Q: The target is a DUF1659 domain-containing protein from Eubacteriales.

Target sequence: MPVLTNPLNSRLQVKYSVGTDENGNSIIRTKTFSNIKASASNQDLMDVAQQLFSVQKHQVTSIIRVDENELINA

Starting nanobody: QVQLQESGGGLVQAGGSLRLSCAASRSISNLNLMNWYRQPPGMQRELVATISKSGVEMYADSVKGRFTISRDRARNTVYLQMNSLKPEDTGVYYCNAGVRNPRTGKIEPYWGQGTQVTVSS

Predicted structure:
């Protein structure tokens, strides 16, 4: 029985620094954007994330794409 | 070089709808991003919605579920459909295009002149 994949909507997680703690470690927060089309290119997601955070005072430390796939029987 | 012209602003009562248009001087298929910003009275300009070259759409939390960005490549136009408007949506709305500079890899912004949206209670 063949197994097919059905890509679900993706999420974009943007991690950014809001300061440092008393030990000198960065304090990291995450903003998550849901309902990203699975077909979206990585370059487009990077461009969008950088545009959104270009007007923010906080330094972006990482941008993470999260994909989910449903496994189904054909 | 991209020239942008917004239209469709105006006065509307709370709960109403408006559709903003942004006509571009060159093919929107060649732009990396198209954005809508707004500047509420006495406040800084804030991003409202963005649409990428491949059609990735993202929205500010304050407008999610009420506003929709879209584009019409044949008319070279980007739209912002604004539903269930609230007085806090009042402001000057700006169209913005982002174009990647191939030398630096950075997105360079181009701005329209803005269109006023006023939502009365």
């Amino acid at each position: 029985m063949p197994v097919l994949t059905n890509p679900l909507n993706s999420r974009l997680q943007v991690k950014y620094s809001v300061g440092t703690d008393e030990n000198g470690n960065s304090i990291i927060r995450t903003k998550t954007f849901s309902n990203i089309k699975a077909s979206a290119s990585n370059q487009d997601l990077m461009d969008v994330a950088q545009q959104l955070f270009s007007v923010q005072k906080h330094q972006v430390t990482s941008i993470i794409r999260v994909d989910e796939n449903e496994l189904i029987n054909a | 070089q991209v020239q942008l012209q917004e239209s469709g602003g105006g006065l509307v009562q709370a709960g109403g709808s408006l559709r903003l248009s942004c006509a571009a001087s060159r093919s929107i298929s060649n732009l990396n991003l198209m954005n809508w910003y707004r500047q509420p009275p006495g406040m800084q300009r804030e991003l409202v919605a963005t649409i990428s070259k491949s059609g990735v759409e993202m929205y500010a939390d304050s407008v999610k579920g009420r506003f929709t960005i879209s584009r019409d490549r044949a008319r070279n136009t980007v739209y912002l459909q604004m539903n269930s408007l609230k007085p806090e949506d009042t402001g000057v709305y700006y169209c913005n295009a982002g174009v990647r500079n191939p030398r630096t890899g950075k997105i360079e912004p181009y701005w329209g002149q803005g269109t006023q949206v006023t939502v009365s209670s």

A: All structures and binding effects here are computed predictions, not measurements.

Q: Numbering each chain sequentially, take the nanobody mutations V56→I and Y59→S in CDR2. V56 rests on target A40 and L45, while Y59 has no steady contact. Where is this variant predicted to land relative to the starting design?

A: On par, so the start remains the incumbent. I56 also reaches target D44 and V48, but binder M58 loses target L12. S59 stays unengaged.

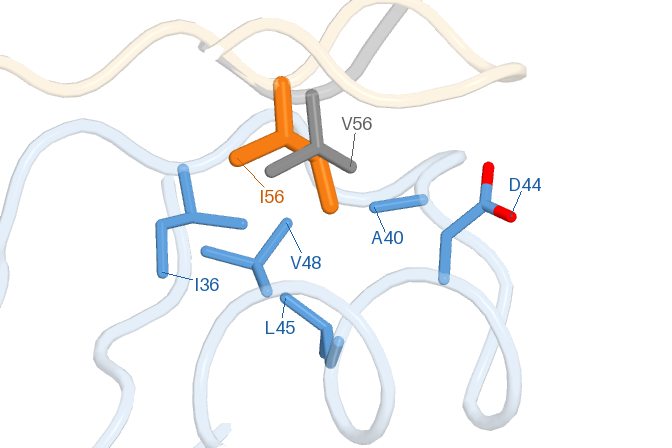
V56→I near target A40, D44, L45 and V48, with the old side chain gray, the new one orange and target residues blue. Each close-up shows one of several predicted models, with close polar atoms joined by dashes; the text follows the consensus of the predictions, so the two can differ.

Q: In CDR3, G98 makes no lasting contact, while R100 lies against target Q43 and forms a salt bridge with D47. What's the predicted binding outcome of G98→L with R100→I?

A: A large improvement, making this the incumbent. The pose shifts, L98 settles on target Q51 and L52, and I100 has no steady partner. Binder L33 trades target D47 and Q51 for L52, and framework L47 gains target F33. Added hydrophobic burial plausibly outweighs the lost salt bridge, though the mutations aren't separated.

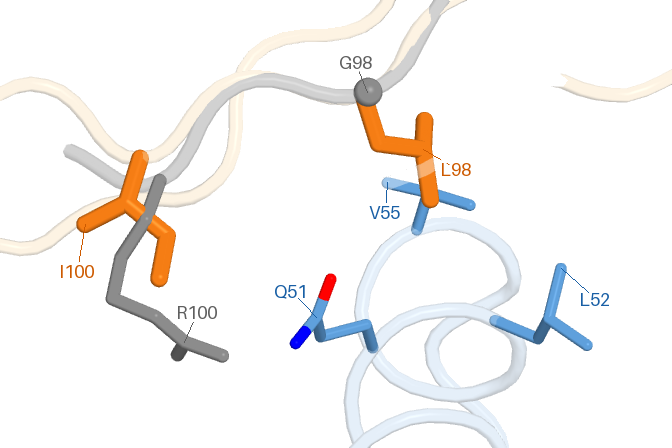
G98→L and R100→I with target Q51, L52 and V55, the old binder overlaid on the new pose.

Q: M58 in CDR2 nestles among target L12, F33, I36 and V48, and P109 in CDR3 touches target V55. If I introduce M58→V and P109→G, does predicted binding go down?

A: Yes, sharply, so the incumbent stays. V58 keeps only target F33 and I36, and G109 loses V55. Valine seems too short to span this hydrophobic patch, and glycine may loosen the loop.

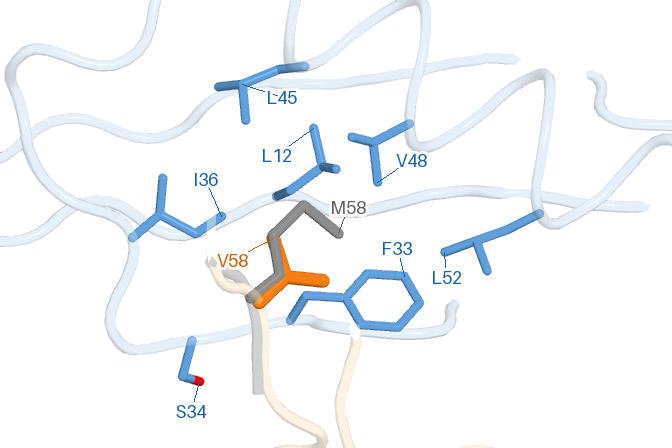
M58→V with target L12, F33, I36 and V48.

Q: I107 in CDR3 leans on target Q51, and P109 on target V55. Would I107→T with P109→F be expected to help or hurt?

A: Hurt, and both are dropped. T107 hydrogen-bonds to target S54, and F109 still touches V55. Losing proline's rigidity could matter, but the contacts give no clear cause.

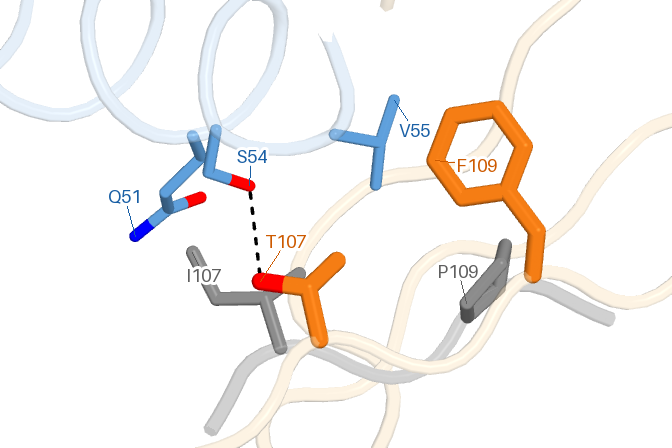
I107→T and P109→F with target Q51, S54 and V55.

Q: Neither I100 nor E108 in CDR3 steadily touches the target. Is it predicted to be bound less tightly after I100→L and E108→P?

A: Yes, much less tightly, so neither is kept. The new residues make no steady contact either, leaving the drop unexplained. Proline might distort the loop that positions its neighbors.

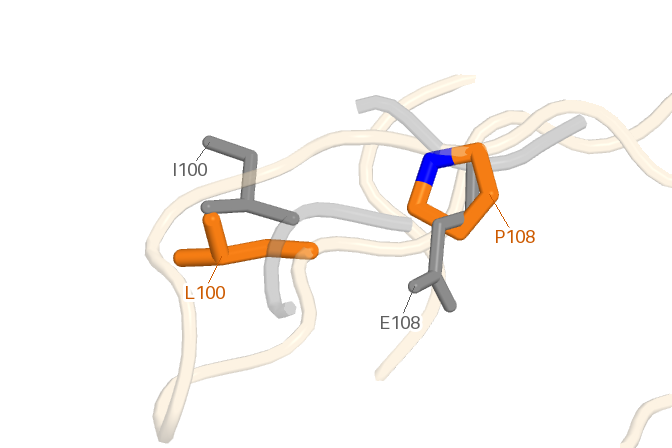
I100→L and E108→P, with no target residue close enough to draw.

Q: N32 in CDR1 grazes target Q51, and P109 rests on target V55. Where does N32→T with P109→A land against the incumbent in the predictions?

A: About level, and the incumbent stands. T32 packs against target Q51 and hydrogen-bonds to it. A109 loses target V55, which binder I107 picks up, so gains and losses may cancel.

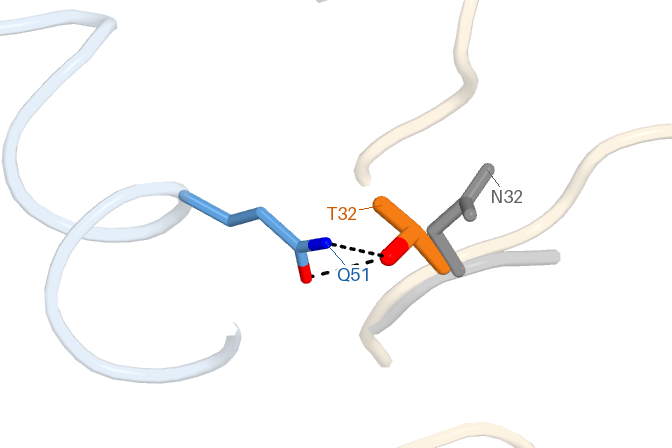
N32→T beside target Q51.

Q: L33 in CDR1 covers target V48 and L52, and I107 meets target Q51. What's the computed outcome of L33→A with I107→H?

A: A large reduction, and both are discarded. No reliable pose emerges, so new contacts can't be read. Alanine may leave a gap over the target's hydrophobic helix face, though histidine could contribute.

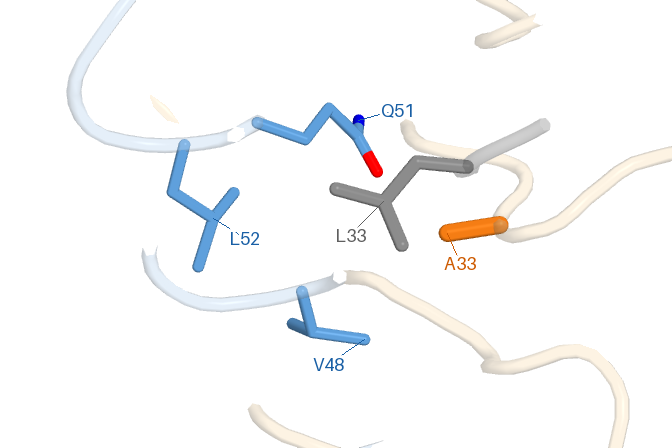
L33→A with target V48, Q51 and L52.

Q: In the current pose, Y59 makes a backbone-to-backbone hydrogen bond with target S34 and lies against target N35. I107 touches target Q51. With Y59→I and I107→N, does predicted binding fall?

A: No, it holds steady, with no change of incumbent. I59 keeps both contacts, suggesting the backbone bond doesn't need tyrosine. N107 hydrogen-bonds to target S54, while the binder's own S54 loses its bond to target D44.

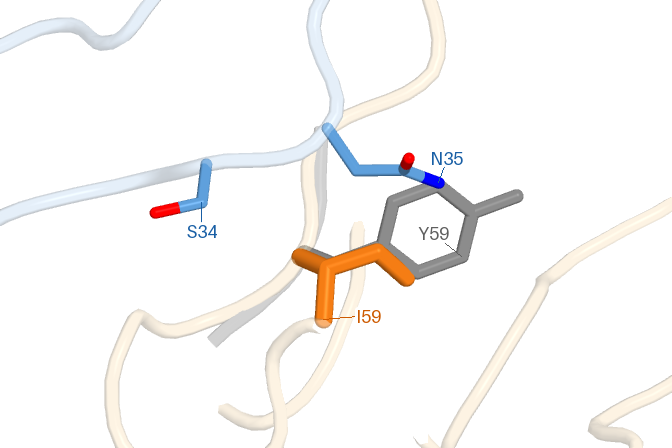
Y59→I beside target S34 and N35.

Q: L33 sits on target V48 and L52, which T50 in CDR2 only brushes. Would L33→A with T50→L help or hurt the modelled interaction?

A: Hurt badly, so the incumbent remains. The complex has no trustworthy pose. Both variants containing A33 end this way, which points to a need for leucine's bulk, although neither isolates it.

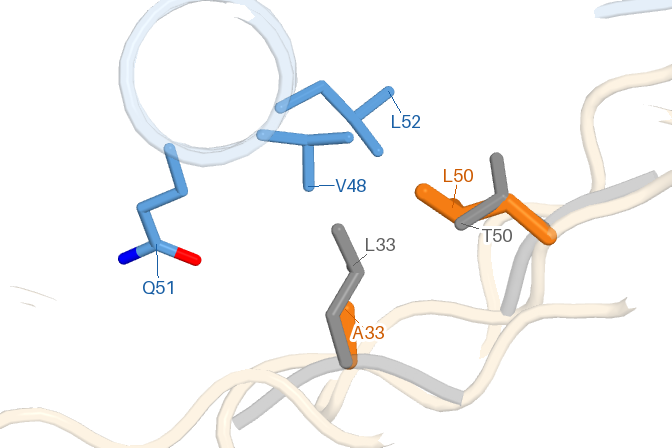
T50→L and L33→A with target V48, Q51 and L52.

Q: M34 in CDR1 has no steady target contact, and Y59 adjoins target S34 and N35. Is binding expected to be less tight after M34→I and Y59→S?

A: No, tighter, and this becomes the incumbent. I34 stays off the interface. S59 keeps the backbone bond to target S34 and adds a hydrogen bond to target N35. Framework L47 and D61 gain backbone bonds to target K31 and T32, respectively, though D61 loses a bond to S34. Serine may fit the strand edge better in this pose than in the starting one, or I34 may help from within the fold.

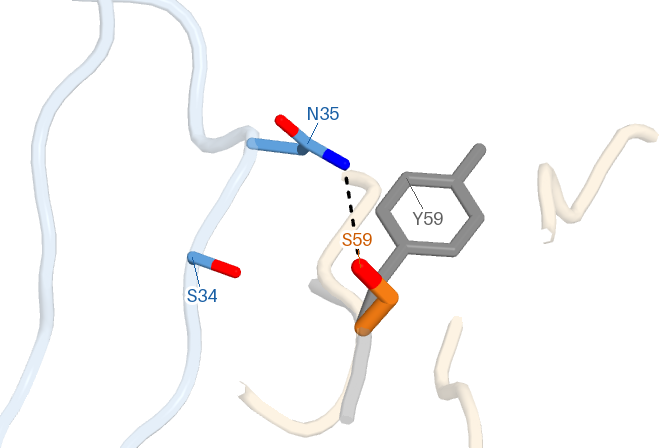
Y59→S beside target S34 and N35.

Q: T50 skims target V48 and L52, and V56 touches target A40 and D44. Where is T50→L with V56→M predicted to land?

A: Below the incumbent, which stays. L50 presses on target V48 and L52, and M56 adds L45 and V48. However, binder L33 loses target Q51, L98 loses L52, and L47 loses its bond to K31. The extra bulk probably displaces existing contacts.

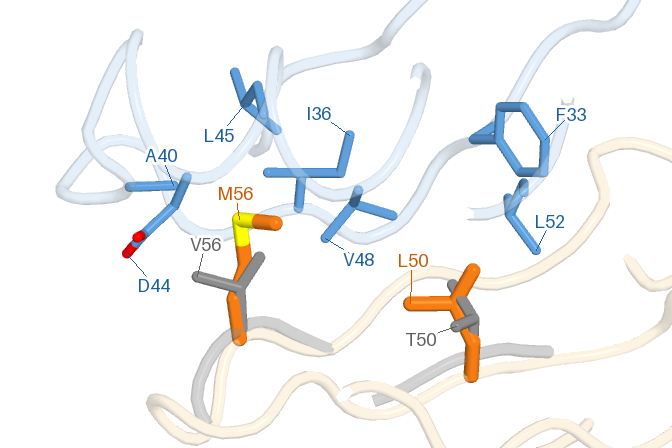
V56→M and T50→L with target A40, D44, L45, V48 and L52.

Q: Binder N32, T50 and S52 lightly touch the target helix, at Q51, at V48 and L52, and at V48, respectively. What's the predicted outcome of N32→K, T50→S and S52→R?

A: A large reduction, and none is kept. The pose is too uncertain to interpret. Long, charged side chains may fit poorly beside this hydrophobic face.

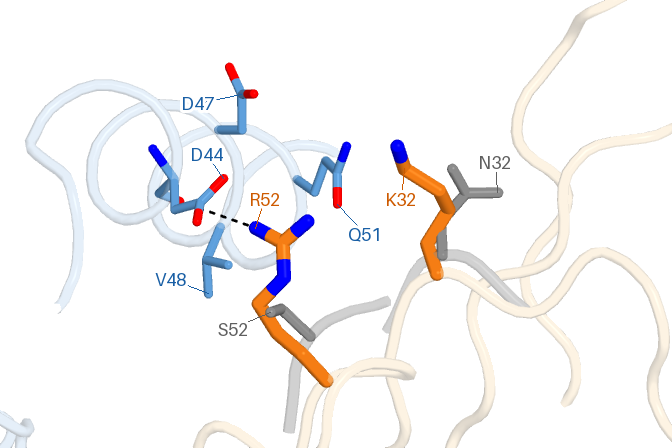
S52→R and N32→K with target D44, D47, V48 and Q51.

Q: S52 grazes target V48, V56 meets target A40 and D44, and M58 fills the patch around target F33. If I introduce S52→F, V56→I and M58→I, does computed binding go down?

A: Yes, steeply, leaving the incumbent in place. No dependable pose forms. I56 was tolerated earlier, so crowding by F52 or the shorter reach of I58 seems likelier.

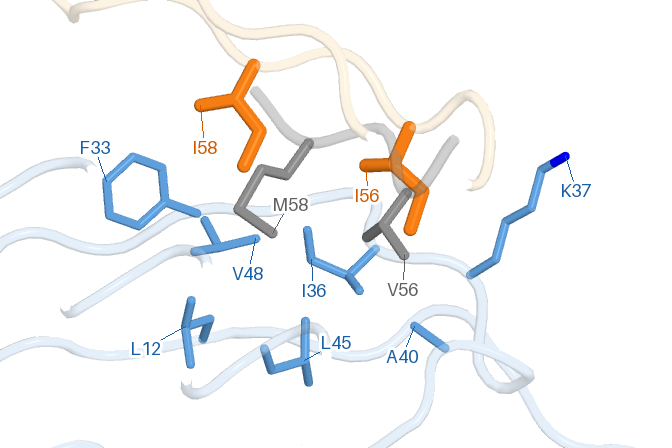
M58→I and V56→I with target L12, F33, I36, A40, L45 and V48.

Q: Binder S54 in CDR2 hydrogen-bonds to target D44, V56 touches target A40 and D44, and I107 now contacts target Q51 and V55. Would S54→T, V56→I and I107→V be expected to help or hurt?

A: Help, and all three enter the incumbent. T54 keeps the D44 bond, and I56 extends to target L45 and V48. V107 sits on target S54 and V55, and binder P109 regains V55. These small adjustments plausibly improve the fit, but none can be credited alone.

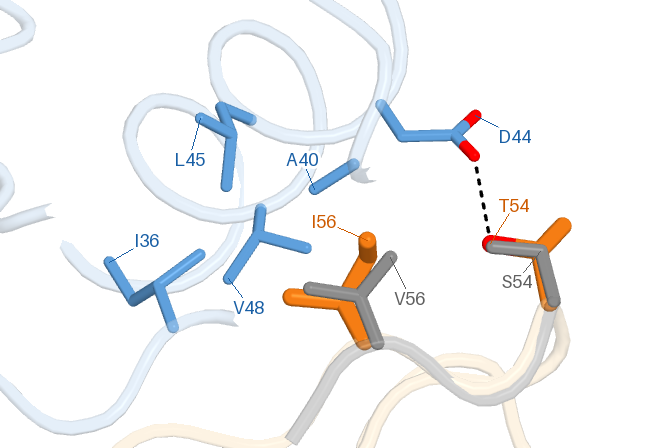
V56→I and S54→T with target A40, D44, L45 and V48.

Q: S52 brushes target V48, and M58 spans target L12, F33, I36 and V48. Is the target predicted to be held less tightly after S52→N and M58→G?

A: Yes, less tightly, so both are dropped. N52 packs against target V48, but G58 only skims target S34 and I36, and binder I56 loses V48. Emptying the hydrophobic patch is the likely cost.

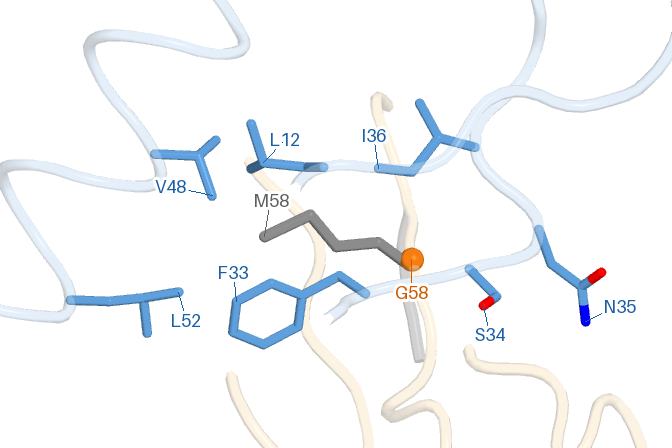
M58→G with target L12, F33, S34, I36 and V48.

Q: L33 now contacts target V48, Q51 and L52, and P109 touches target V55. Where does L33→F with P109→S land in the predictions?

A: Far below the incumbent, which holds. Binder F33 misses target L52, and S109 loses V55. Binder L47 also loses target L52, and T54 its bond to D44. The ring may wedge the surfaces apart.

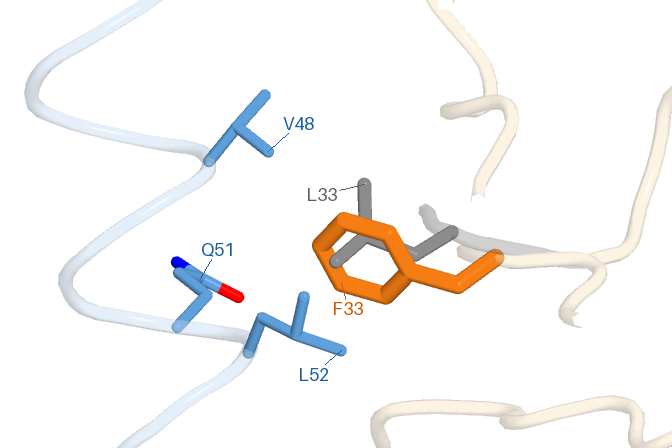
L33→F against target V48, Q51 and L52.

Q: L33 covers target V48, Q51 and L52, binder N35 in CDR1 grazes target L52, and S59 bonds to target S34 and N35. What's the expected binding outcome of L33→I, N35→P and S59→Y?

A: A large reduction, so none carries forward. I33 keeps the same partners, and P35 packs against target L52. Y59 retains the backbone bond but only leans on target N35. Binder L47 loses target L52, and I56 loses V48. Proline may disturb the nanobody's strand, and the lost hydrogen bond could add to the cost.

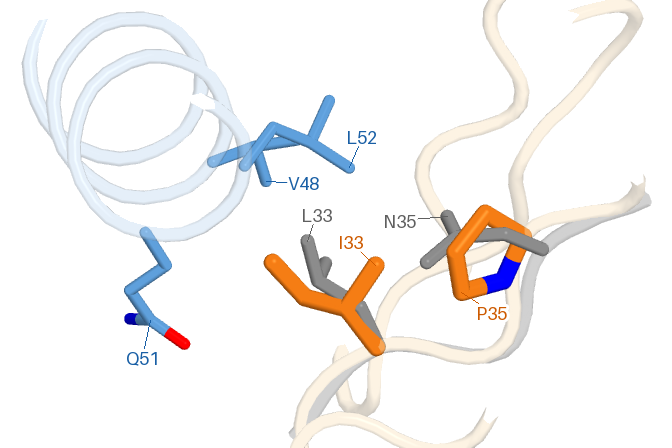
L33→I and N35→P with target V48, Q51 and L52.

Q: L33 rests on target V48, Q51 and L52, and V107 on target S54 and V55. If I introduce L33→F and V107→I, does predicted binding go down?

A: Yes, greatly, and the incumbent stays. Binder F33 keeps all three partners, and I107 trades target S54 for Q51. Again binder L47 loses target L52 and T54 its D44 bond. That repetition suggests the ring is too bulky.

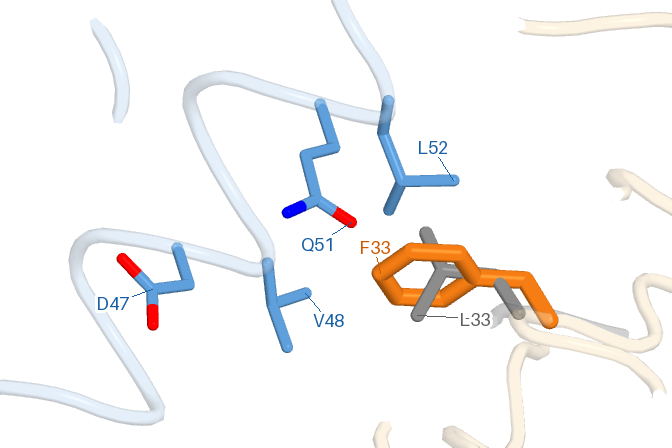
L33→F with target D47, V48, Q51 and L52.

Q: Which design is best overall?

A: The one carrying M34→I, S54→T, V56→I, Y59→S, G98→L, R100→I and I107→V. It is predicted to bind far better than the start, with a confidently modelled interface.

Its sequence: QVQLQESGGGLVQAGGSLRLSCAASRSISNLNLINWYRQPPGMQRELVATISKTGIEMSADSVKGRFTISRDRARNTVYLQMNSLKPEDTGVYYCNALVINPRTGKVEPYWGQGTQVTVSS

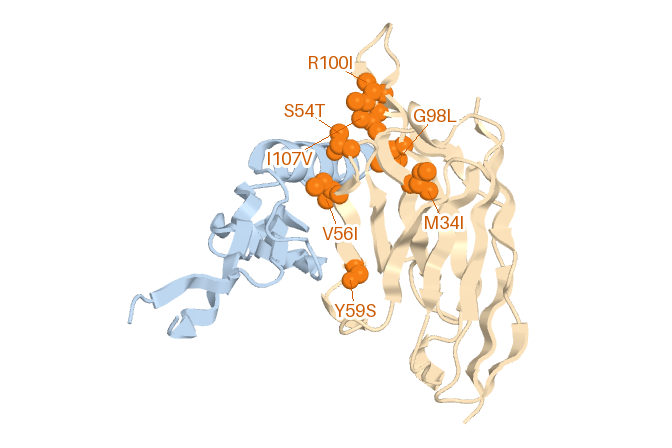
The final complex, with the target pale blue, the binder pale orange and side chains differing from the start as orange spheres.

Q: What does this target want from a binder?

A: The predictions favor closely fitted aliphatic side chains along the target's helical face: binder L33 on V48, Q51 and L52, L98 on L52 and V55, V107 and P109 on V55, and I56 on A40, D44, L45 and V48. Long, flexible M58 suits the patch of target L12, F33, I36 and V48, with framework L47 covering target F33 and L52.

At the edges, they favor small hydroxyl residues, with T54 bonding to target D44 and S59 to target N35. Backbone bonds from binder L47, D61 and S59 secure target K31, T32 and S34.

Judging from combined mutations, they disfavor alanine or phenylalanine at binder position 33, shorter residues at 58, bulk at 50 or 52, and proline at 35 or 108. Extra contacts appear to be of little use when they displace those already there.